# A nanobody against a Mesotoga Nudix hydrolase domain

The surface this nanobody covers centers on a glutamate-rich helix, flanked by loops and a short strand. It belongs to a Nudix hydrolase domain-containing protein from Mesotoga. All structures and binding effects here are inferred by computation, not observed in experiments.

Target sequence: MKVEFYERCQIEDKKLMYAVVVSNYRGSWLFVRHKARTTWEIPGGRREYDEPIIETAHRELFEETGALKYVLTEVCDYSVTGDSPDYGRVYFAEIAELGQLPSFEIAARTLSTNLPDQMTYPDIQSQIFEKVLAIRERGHLF

Starting nanobody: EVQLVESGGGVVQPGGSLRLSCVASRISSLYWMTAWYRQTPGNQRDWLATIIGGDITLYADSVKGRFTVSRDNAKNTVYLQMNSLRPEDTALYYCRDRRDHYWGQGTLVTVSS

Folding the sequences together gives this model.
Amino acid sequence: MKVEFYERCQIEDKKLMYAVVVSNYRGSWLFVRHKARTTWEIPGGRREYDEPIIETAHRELFEETGALKYVLTEVCDYSVTGDSPDYGRVYFAEIAELGQLPSFEIAARTLSTNLPDQMTYPDIQSQIFEKVLAIRERGHLF
Amino acid sequence: EVQLVESGGGVVQPGGSLRLSCVASRISSLYWMTAWYRQTPGNQRDWLATIIGGDITLYADSVKGRFTVSRDNAKNTVYLQMNSLRPEDTALYYCRDRRDHYWGQGTLVTVSS
């Protein structure tokens, strides 16, 4: 399964199905574990109803992490190649204030210096995480 | 049961102002998103504005600078302040809490000379 990256905001909003929010709190990276799973994920999720993708990013960030104050920056777009590509938008969240974990789909959250060992989507999300790190190190974002 | 009640609609002249209210009957939304939409007959609902946690606001380009969303946590109420109203703002206005899958009845805004 190949992940292809596009420049920031290159894909039309209406084509975007997912928002992925690579999140940092006090220098550590934030990952979440869904109630139905034993593995970790980057916060994010599927666009719902007729919301713009930026609202998906804010909604999923709050629902999955409990973040209360943060700066959200658009980083890049991505696709997962196959017969019918699904498009997503990658955001970076610099979290200033983290509240209680809301009572939705997430069982736990964790702070880590690196990707956790057991990721739900290891091929896709490792590439997304590394892309965000590379862009940040070049000084082009955040 | 979660129920959102929109109010504050009415008839106003172009250039006028209205403030809409969205009251949640049984849920504090301190940590939730509340969004405003509007709909004209035969069209999909258009997203207008969202408020998150009381501090973060988002606006559609069509209303940025004219509309302001705000929240009063003590009253469990979200407001949409609409200024410099135009005839094309005539619509049925809805609020929605993102935890809910329900739409309310809406409140009608008519902008006419």
């Amino acid at each position: 399964m190949k992940v292809e990256f596009y420049e920031r905001c290159q894909i039309e909003d209406k084509k975007l199905m997912y928002a992925v929010v690579v999140s940092n709190y006090r220098g550590s990276w934030l990952f979440v574990r869904h109630k139905a799973r034993t593995t970790w994920e980057i916060p994010g999720g599927r666009r719902e109803y007729d919301e713009p993708i930026i609202e998906t990013a804010h909604r999923e960030l709050f629902e999955e992490t409990g973040a209360l104050k943060y700066v959200l920056t658009e980083v890049c777009d991505y696709s997962v190649t196959g017969d019918s590509p699904d498009y997503g938008r990658v955001y970076f969240a610099e979290i200033a204030e983290l509240g209680q974990l809301p009572s939705f789909e997430i069982a736990a959250r964790t702070l880590s210096t690196n990707l956790p060992d057991q990721m739900t989507y290891p091929d896709i999300q490792s590439q997304i995480f590394e892309k965000v790190l590379a862009i940040r190190e070049r000084g082009h974002l955040f | 049961e979660v129920q959102l009640v929109e109010s504050g609609g009415g008839v106003v002249q172009p250039g006028g102002s209205l403030r809409l209210s969205c009251v949640a009957s049984r849920i504090s939304s301190l940590y939730w998103m509340t969004a405003w939409y509007r709909q004209t007959p035969g069209n999909q609902r258009d997203w207008l504005a969202t408020i998150i946690g009381g501090d973060i606001t988002l606006y559609a380009d069509s209303v940025k600078g004219r509309f302001t969303v705000s929240r009063d946590n003590a009253k469990n109420t979200v407001y949409l302040q609409m200024n410099s109203l135009r005839p094309e703002d005539t619509a049925l206005y809805y609020c929605r809490d993102r935890r809910d899958h329900y739409w309310g009845q809406g409140t009608l805004v008519t902008v006419s000379s």

Numbering runs sequentially along each chain rather than following an antibody scheme. The binder's CDR1 initially lies against target Glu55, Arg59, Phe62 and Leu68, its CDR2 against Glu55, His58 and Tyr70, and its CDR3 against Tyr49, Arg59 and Phe104. Every mutation is made in the binder, on the baseline, meaning the best design so far.

## 1. Ile52Leu and Arg98Leu

Ile52 in CDR2 rests on target His58, and Arg98 in CDR3 lies against target Arg59. The double mutant ranks far lower than the starting design. It has no reliable docked arrangement to interpret, though removing a positive charge near an acidic helix may contribute.

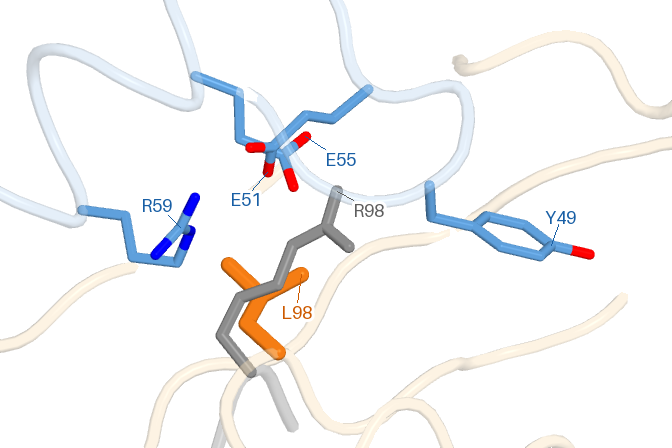
Arg98Leu near target Tyr49, Glu51, Glu55 and Arg59, with the old side chain gray, the new one orange and the target's residues blue. Only one of the repeated predictions is pictured each time, with dashes for its possible hydrogen bonds; some don't hold up in repeat predictions, and the text doesn't count them.

## 2. Ile52Thr and Arg98Lys

The same residues, touching target His58 and Arg59, now become threonine and lysine. Predicted binding is greatly improved, and this mutant becomes the baseline.

Thr52 only grazes target His58 and Tyr70, while Lys98 forms salt bridges with target Glu51 and Glu55. Binder Trp32 gains target Glu63 and Pro102, and the Gly54 backbone hydrogen-bonds to target Lys69, although binder Arg96 leaves Tyr49. Charge pairing is a plausible reason, but neither mutation is tested alone.

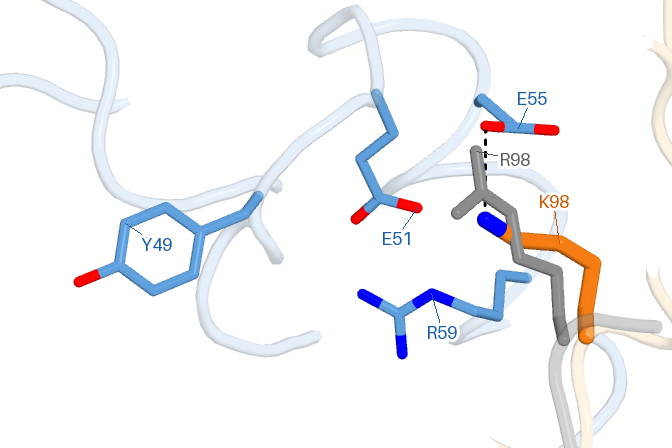
Arg98Lys with target Tyr49, Glu51, Glu55 and Arg59.

## 3. Gly54Arg

Gly54 in CDR2 makes that backbone hydrogen bond to target Lys69. Arginine here is predicted to diminish binding sharply, and no dependable pose emerges. Glycine may allow a close approach or backbone bend that a side chain obstructs.

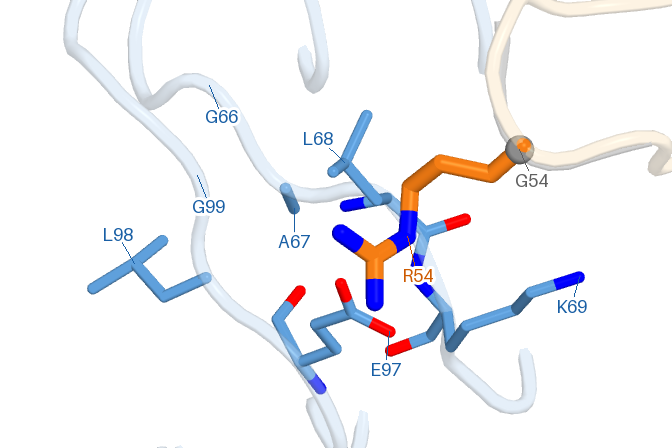
Gly54Arg, laid onto the baseline's pose, near target Ala67, Leu68 and Lys69.

## 4. Ala35Gly

Ala35 in CDR1 just brushes target Glu55. The glycine mutant is inferior by the score. Position 35 has no consistent target contact, and binder Trp32 loses target Pro102, so the alanine's methyl may help support the loop.

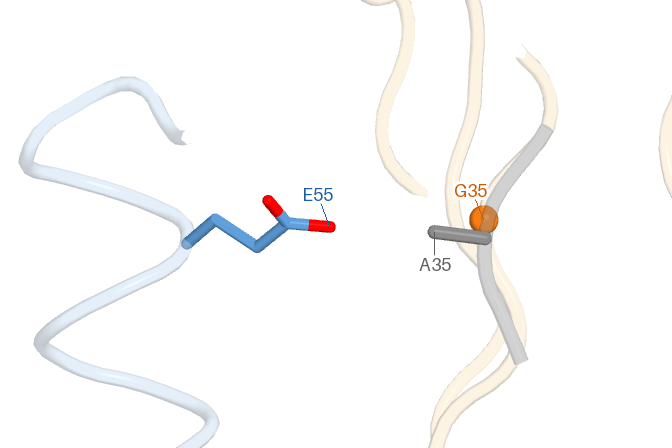
Ala35Gly beside target Glu55.

## 5. Trp32Gln

Trp32 in CDR1 spans target Phe62, Glu63, Pro102 and Phe104. With glutamine, the design ranks lower. Gln32 holds none of these contacts steadily, suggesting that this largely nonpolar patch needs a broad ring.

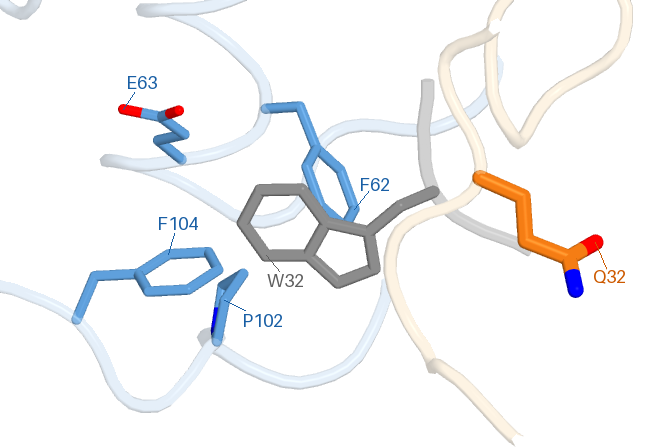
Trp32Gln among target Phe62, Glu63, Pro102 and Phe104.

## 6. Leu58Glu and Lys98His

Leu58 in CDR2 sits against target Glu55 and His58, while Lys98 pairs with target Glu51 and Glu55. Predicted binding is strongly reduced.

Binder Glu58 contacts target Ile54 and hydrogen-bonds to His58, and binder Tyr37 gains a hydrogen bond to target Glu55. However, His98 merely leans on target Arg59, without either salt bridge. Losing positive charge and adding negative charge could both hurt on this acidic surface.

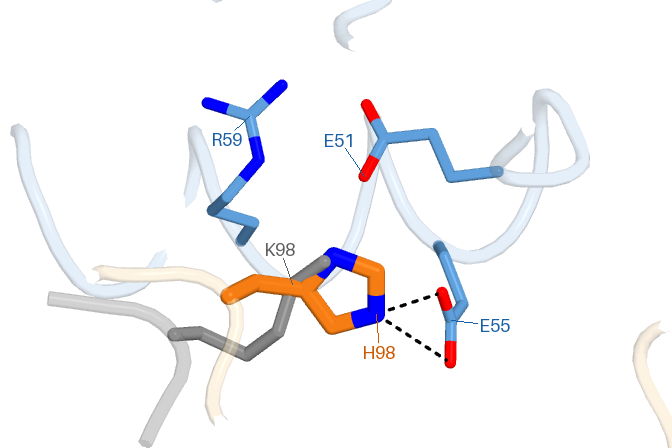
Lys98His with target Glu51, Glu55 and Arg59.

## 7. Gly54Leu

Gly54, whose backbone bonds to target Lys69, becomes leucine. The mutant ranks far below the baseline. Leu54 meets target Leu68 and several contacts appear elsewhere, but the Lys69 bond disappears and binder Trp32 loses target Phe62 and Pro102. As with arginine, a side chain here seems to disturb the fit.

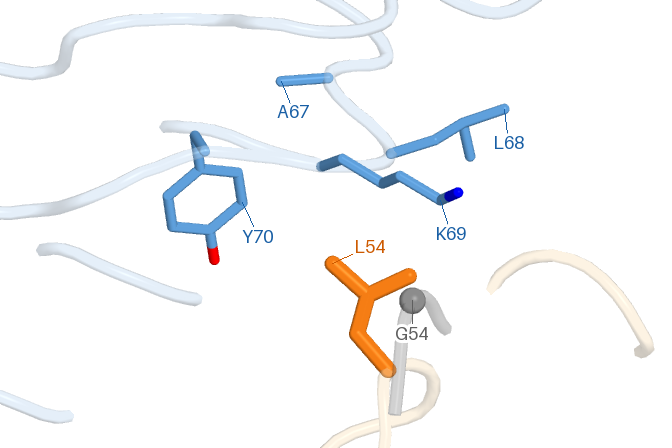
Gly54Leu alongside target Ala67, Leu68, Lys69 and Tyr70.

## 8. Met33Leu

Met33 in CDR1 lies across target Glu55, His58 and Arg59. Leucine is predicted to boost binding and is carried forward. It keeps target His58 and Arg59 while trading Glu55 for Phe62. A compact, branched hydrocarbon probably suits that aromatic neighbor.

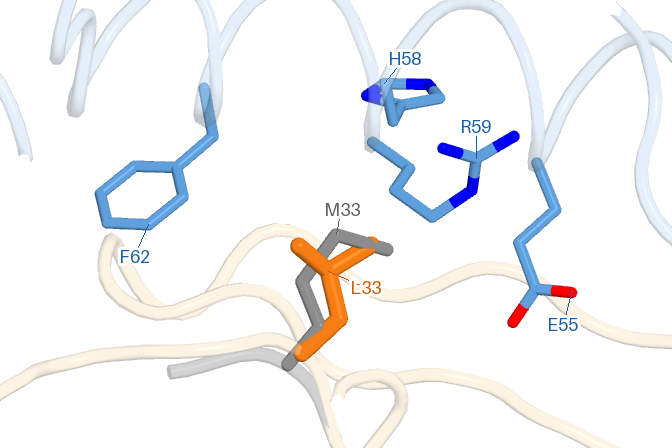
Met33Leu with target Glu55, His58, Arg59 and Phe62.

## 9. Trp32Ala

In this baseline, Trp32 covers target Phe62, Glu63, Pro102 and Phe104 and also hydrogen-bonds to Glu63. The alanine mutant is markedly inferior by the score.

Ala32 scarcely reaches target Phe62. Binder Arg96 and Arg99 pick up target Tyr49 and Phe104, respectively, but apparently cannot compensate. Like the glutamine result, this points to the value of tryptophan's large surface.

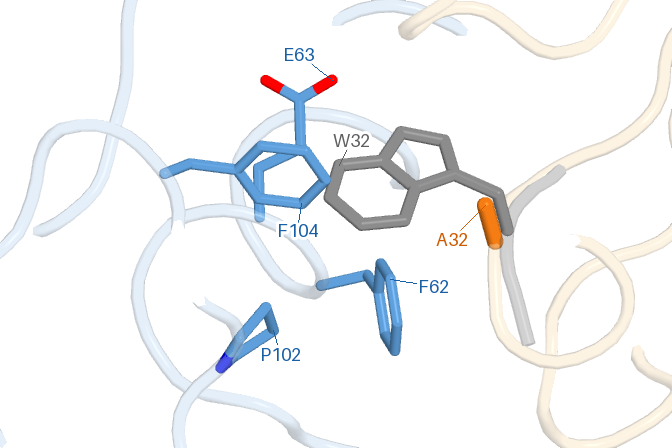
Trp32Ala facing target Phe62, Glu63, Pro102 and Phe104.

## 10. Tyr31Asn and Arg99Ile

Tyr31 in CDR1 lightly touches target Phe62, and Arg99 in CDR3 has no lasting target contact. Together, the mutations are predicted to diminish binding greatly.

Asn31 stays clear of the target, while Ile99 settles on target Phe62, Glu63 and Phe104. Binder Trp32 loses target Pro102, and Leu33 loses His58 and Phe62. Ile99 may crowd the tryptophan's patch, or Tyr31 may have been bracing CDR1.

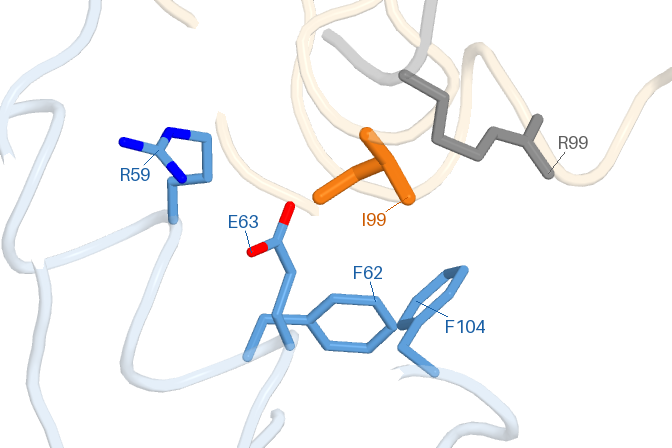
Arg99Ile near target Arg59, Phe62, Glu63 and Phe104.

## 11. Gly53Pro

Gly53 in CDR2 makes only glancing contact with target Leu68. The proline mutant is superior by the score and becomes the baseline. Pro53 nestles against target Phe62, likely adding nonpolar contact while stiffening the loop in a useful shape.

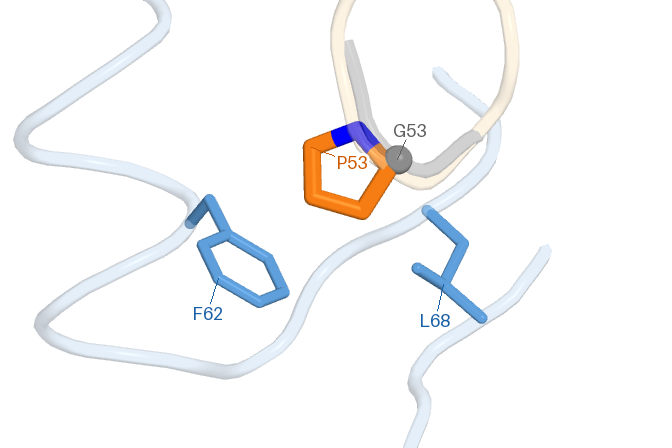
Gly53Pro with target Phe62 and Leu68.

## 12. Leu33Tyr

Leu33 contacts target His58, Arg59 and Phe62. With tyrosine, predicted binding is much reduced.

Tyr33 keeps target His58 and Arg59 and hydrogen-bonds to the Glu55 backbone, but gives up Phe62. Binder Trp32 loses target Pro102 and its hydrogen bond to Glu63. The ring is probably too bulky for a space that accepts methionine and favors leucine.

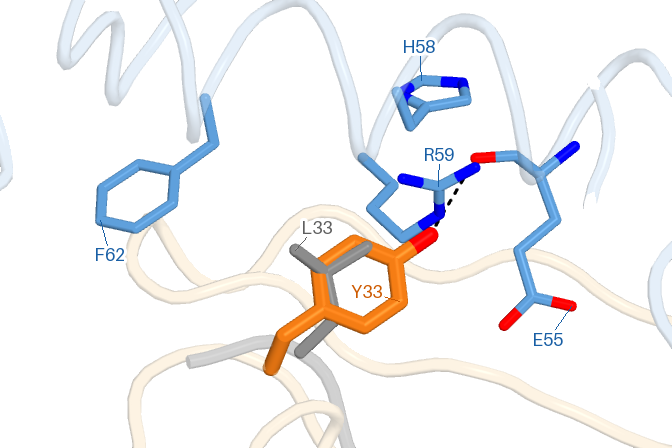
Leu33Tyr against target Glu55, His58, Arg59 and Phe62.

## 13. Pro53Arg

Pro53 rests on target Phe62. The arginine mutant ranks much lower. Arg53 touches both target Phe62 and Leu68, yet binder Trp32 again loses Pro102 and the Glu63 hydrogen bond. A long, charged chain seems a poor substitute for a rigid ring among these nonpolar residues.

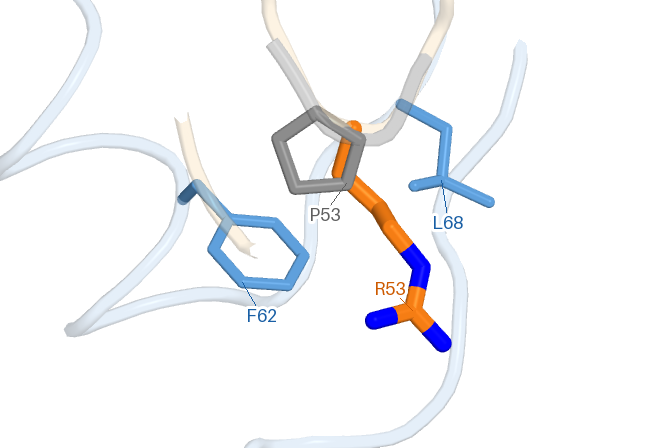
Pro53Arg beside target Phe62 and Leu68.

## 14. Gly54Asn and Leu58Ile

Gly54 bonds through its backbone to target Lys69, and Leu58 covers target Ile54, Glu55 and His58. By the score, the double mutant is far inferior.

Asn54 touches target Phe62 and exchanges the Lys69 bond for bonds to the Ala67 and Leu68 backbone. Ile58 loses target Glu55, and binder Trp32 loses Glu63 and Pro102. The earlier Gly54 mutants make asparagine a likely cause, though isoleucine may contribute.

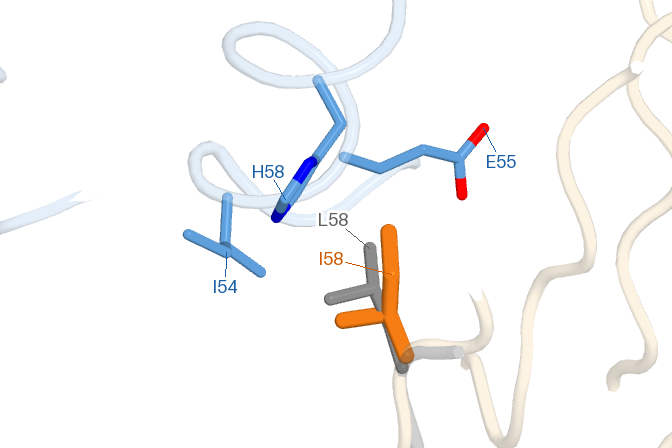
Leu58Ile with target Ile54, Glu55 and His58.

## 15. Leu30Met and Thr50Tyr

Leu30 in CDR1 has no persistent target contact, while Thr50 in CDR2 hydrogen-bonds to target Glu55. Predicted binding is reduced.

Met30 remains disengaged, and Tyr50 touches target Glu55 without the hydrogen bond. Binder Tyr37 and Arg99 gain contacts, but Trp32 loses target Glu63 and Pro102. The larger ring at position 50 may shift the binder, although the two mutations are not separated.

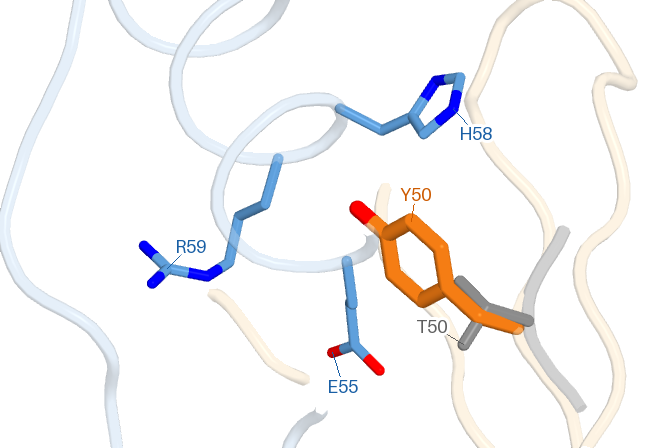
Thr50Tyr near target Glu55, His58 and Arg59.

## What this target wants from a binder

The best design is mutant 11, carrying Met33Leu, Ile52Thr, Gly53Pro and Arg98Lys. It ranks far higher than the start, with a confidently predicted interface.

Final nanobody: EVQLVESGGGVVQPGGSLRLSCVASRISSLYWLTAWYRQTPGNQRDWLATITPGDITLYADSVKGRFTVSRDNAKNTVYLQMNSLRPEDTALYYCRDKRDHYWGQGTLVTVSS

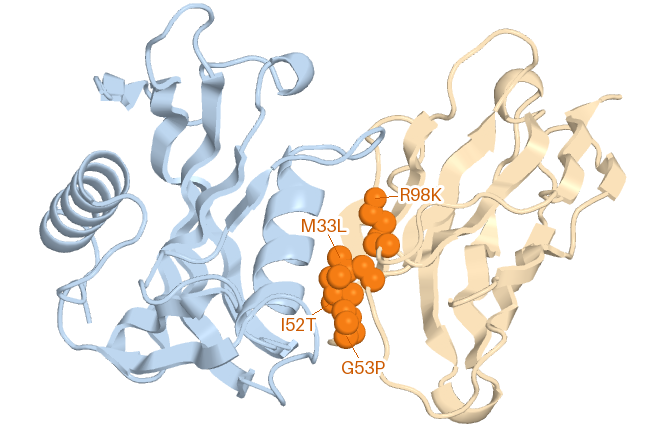
The final complex, with the target pale blue, the binder pale orange and side chains that differ from the start as orange spheres.

The predictions favor nonpolar packing around target Phe62: a broad tryptophan at binder position 32, a compact leucine at 33 and a rigid proline at 53. They also favor glycine at 54, bonding to target Lys69, and alanine over glycine at 35.

On the acidic side, the favored design pairs Lys98 with target Glu51 and Glu55, bonds the small Thr50 to Glu55 and lays Leu58 on the helix. These choices, like Thr52, rest on paired mutations and are less certain. Binder Tyr37, Trp47 and Ile56 complete the interface at target Asp50, Pro52 and Tyr70, but go untested.

The predictions argue against shrinking residue 32, placing a bulky ring at 33 or arginine at 53, and adding a side chain at 54. New contacts alone are a poor guide, since many lower-ranked mutants gain some while loosening the hold of binder Trp32 on the target.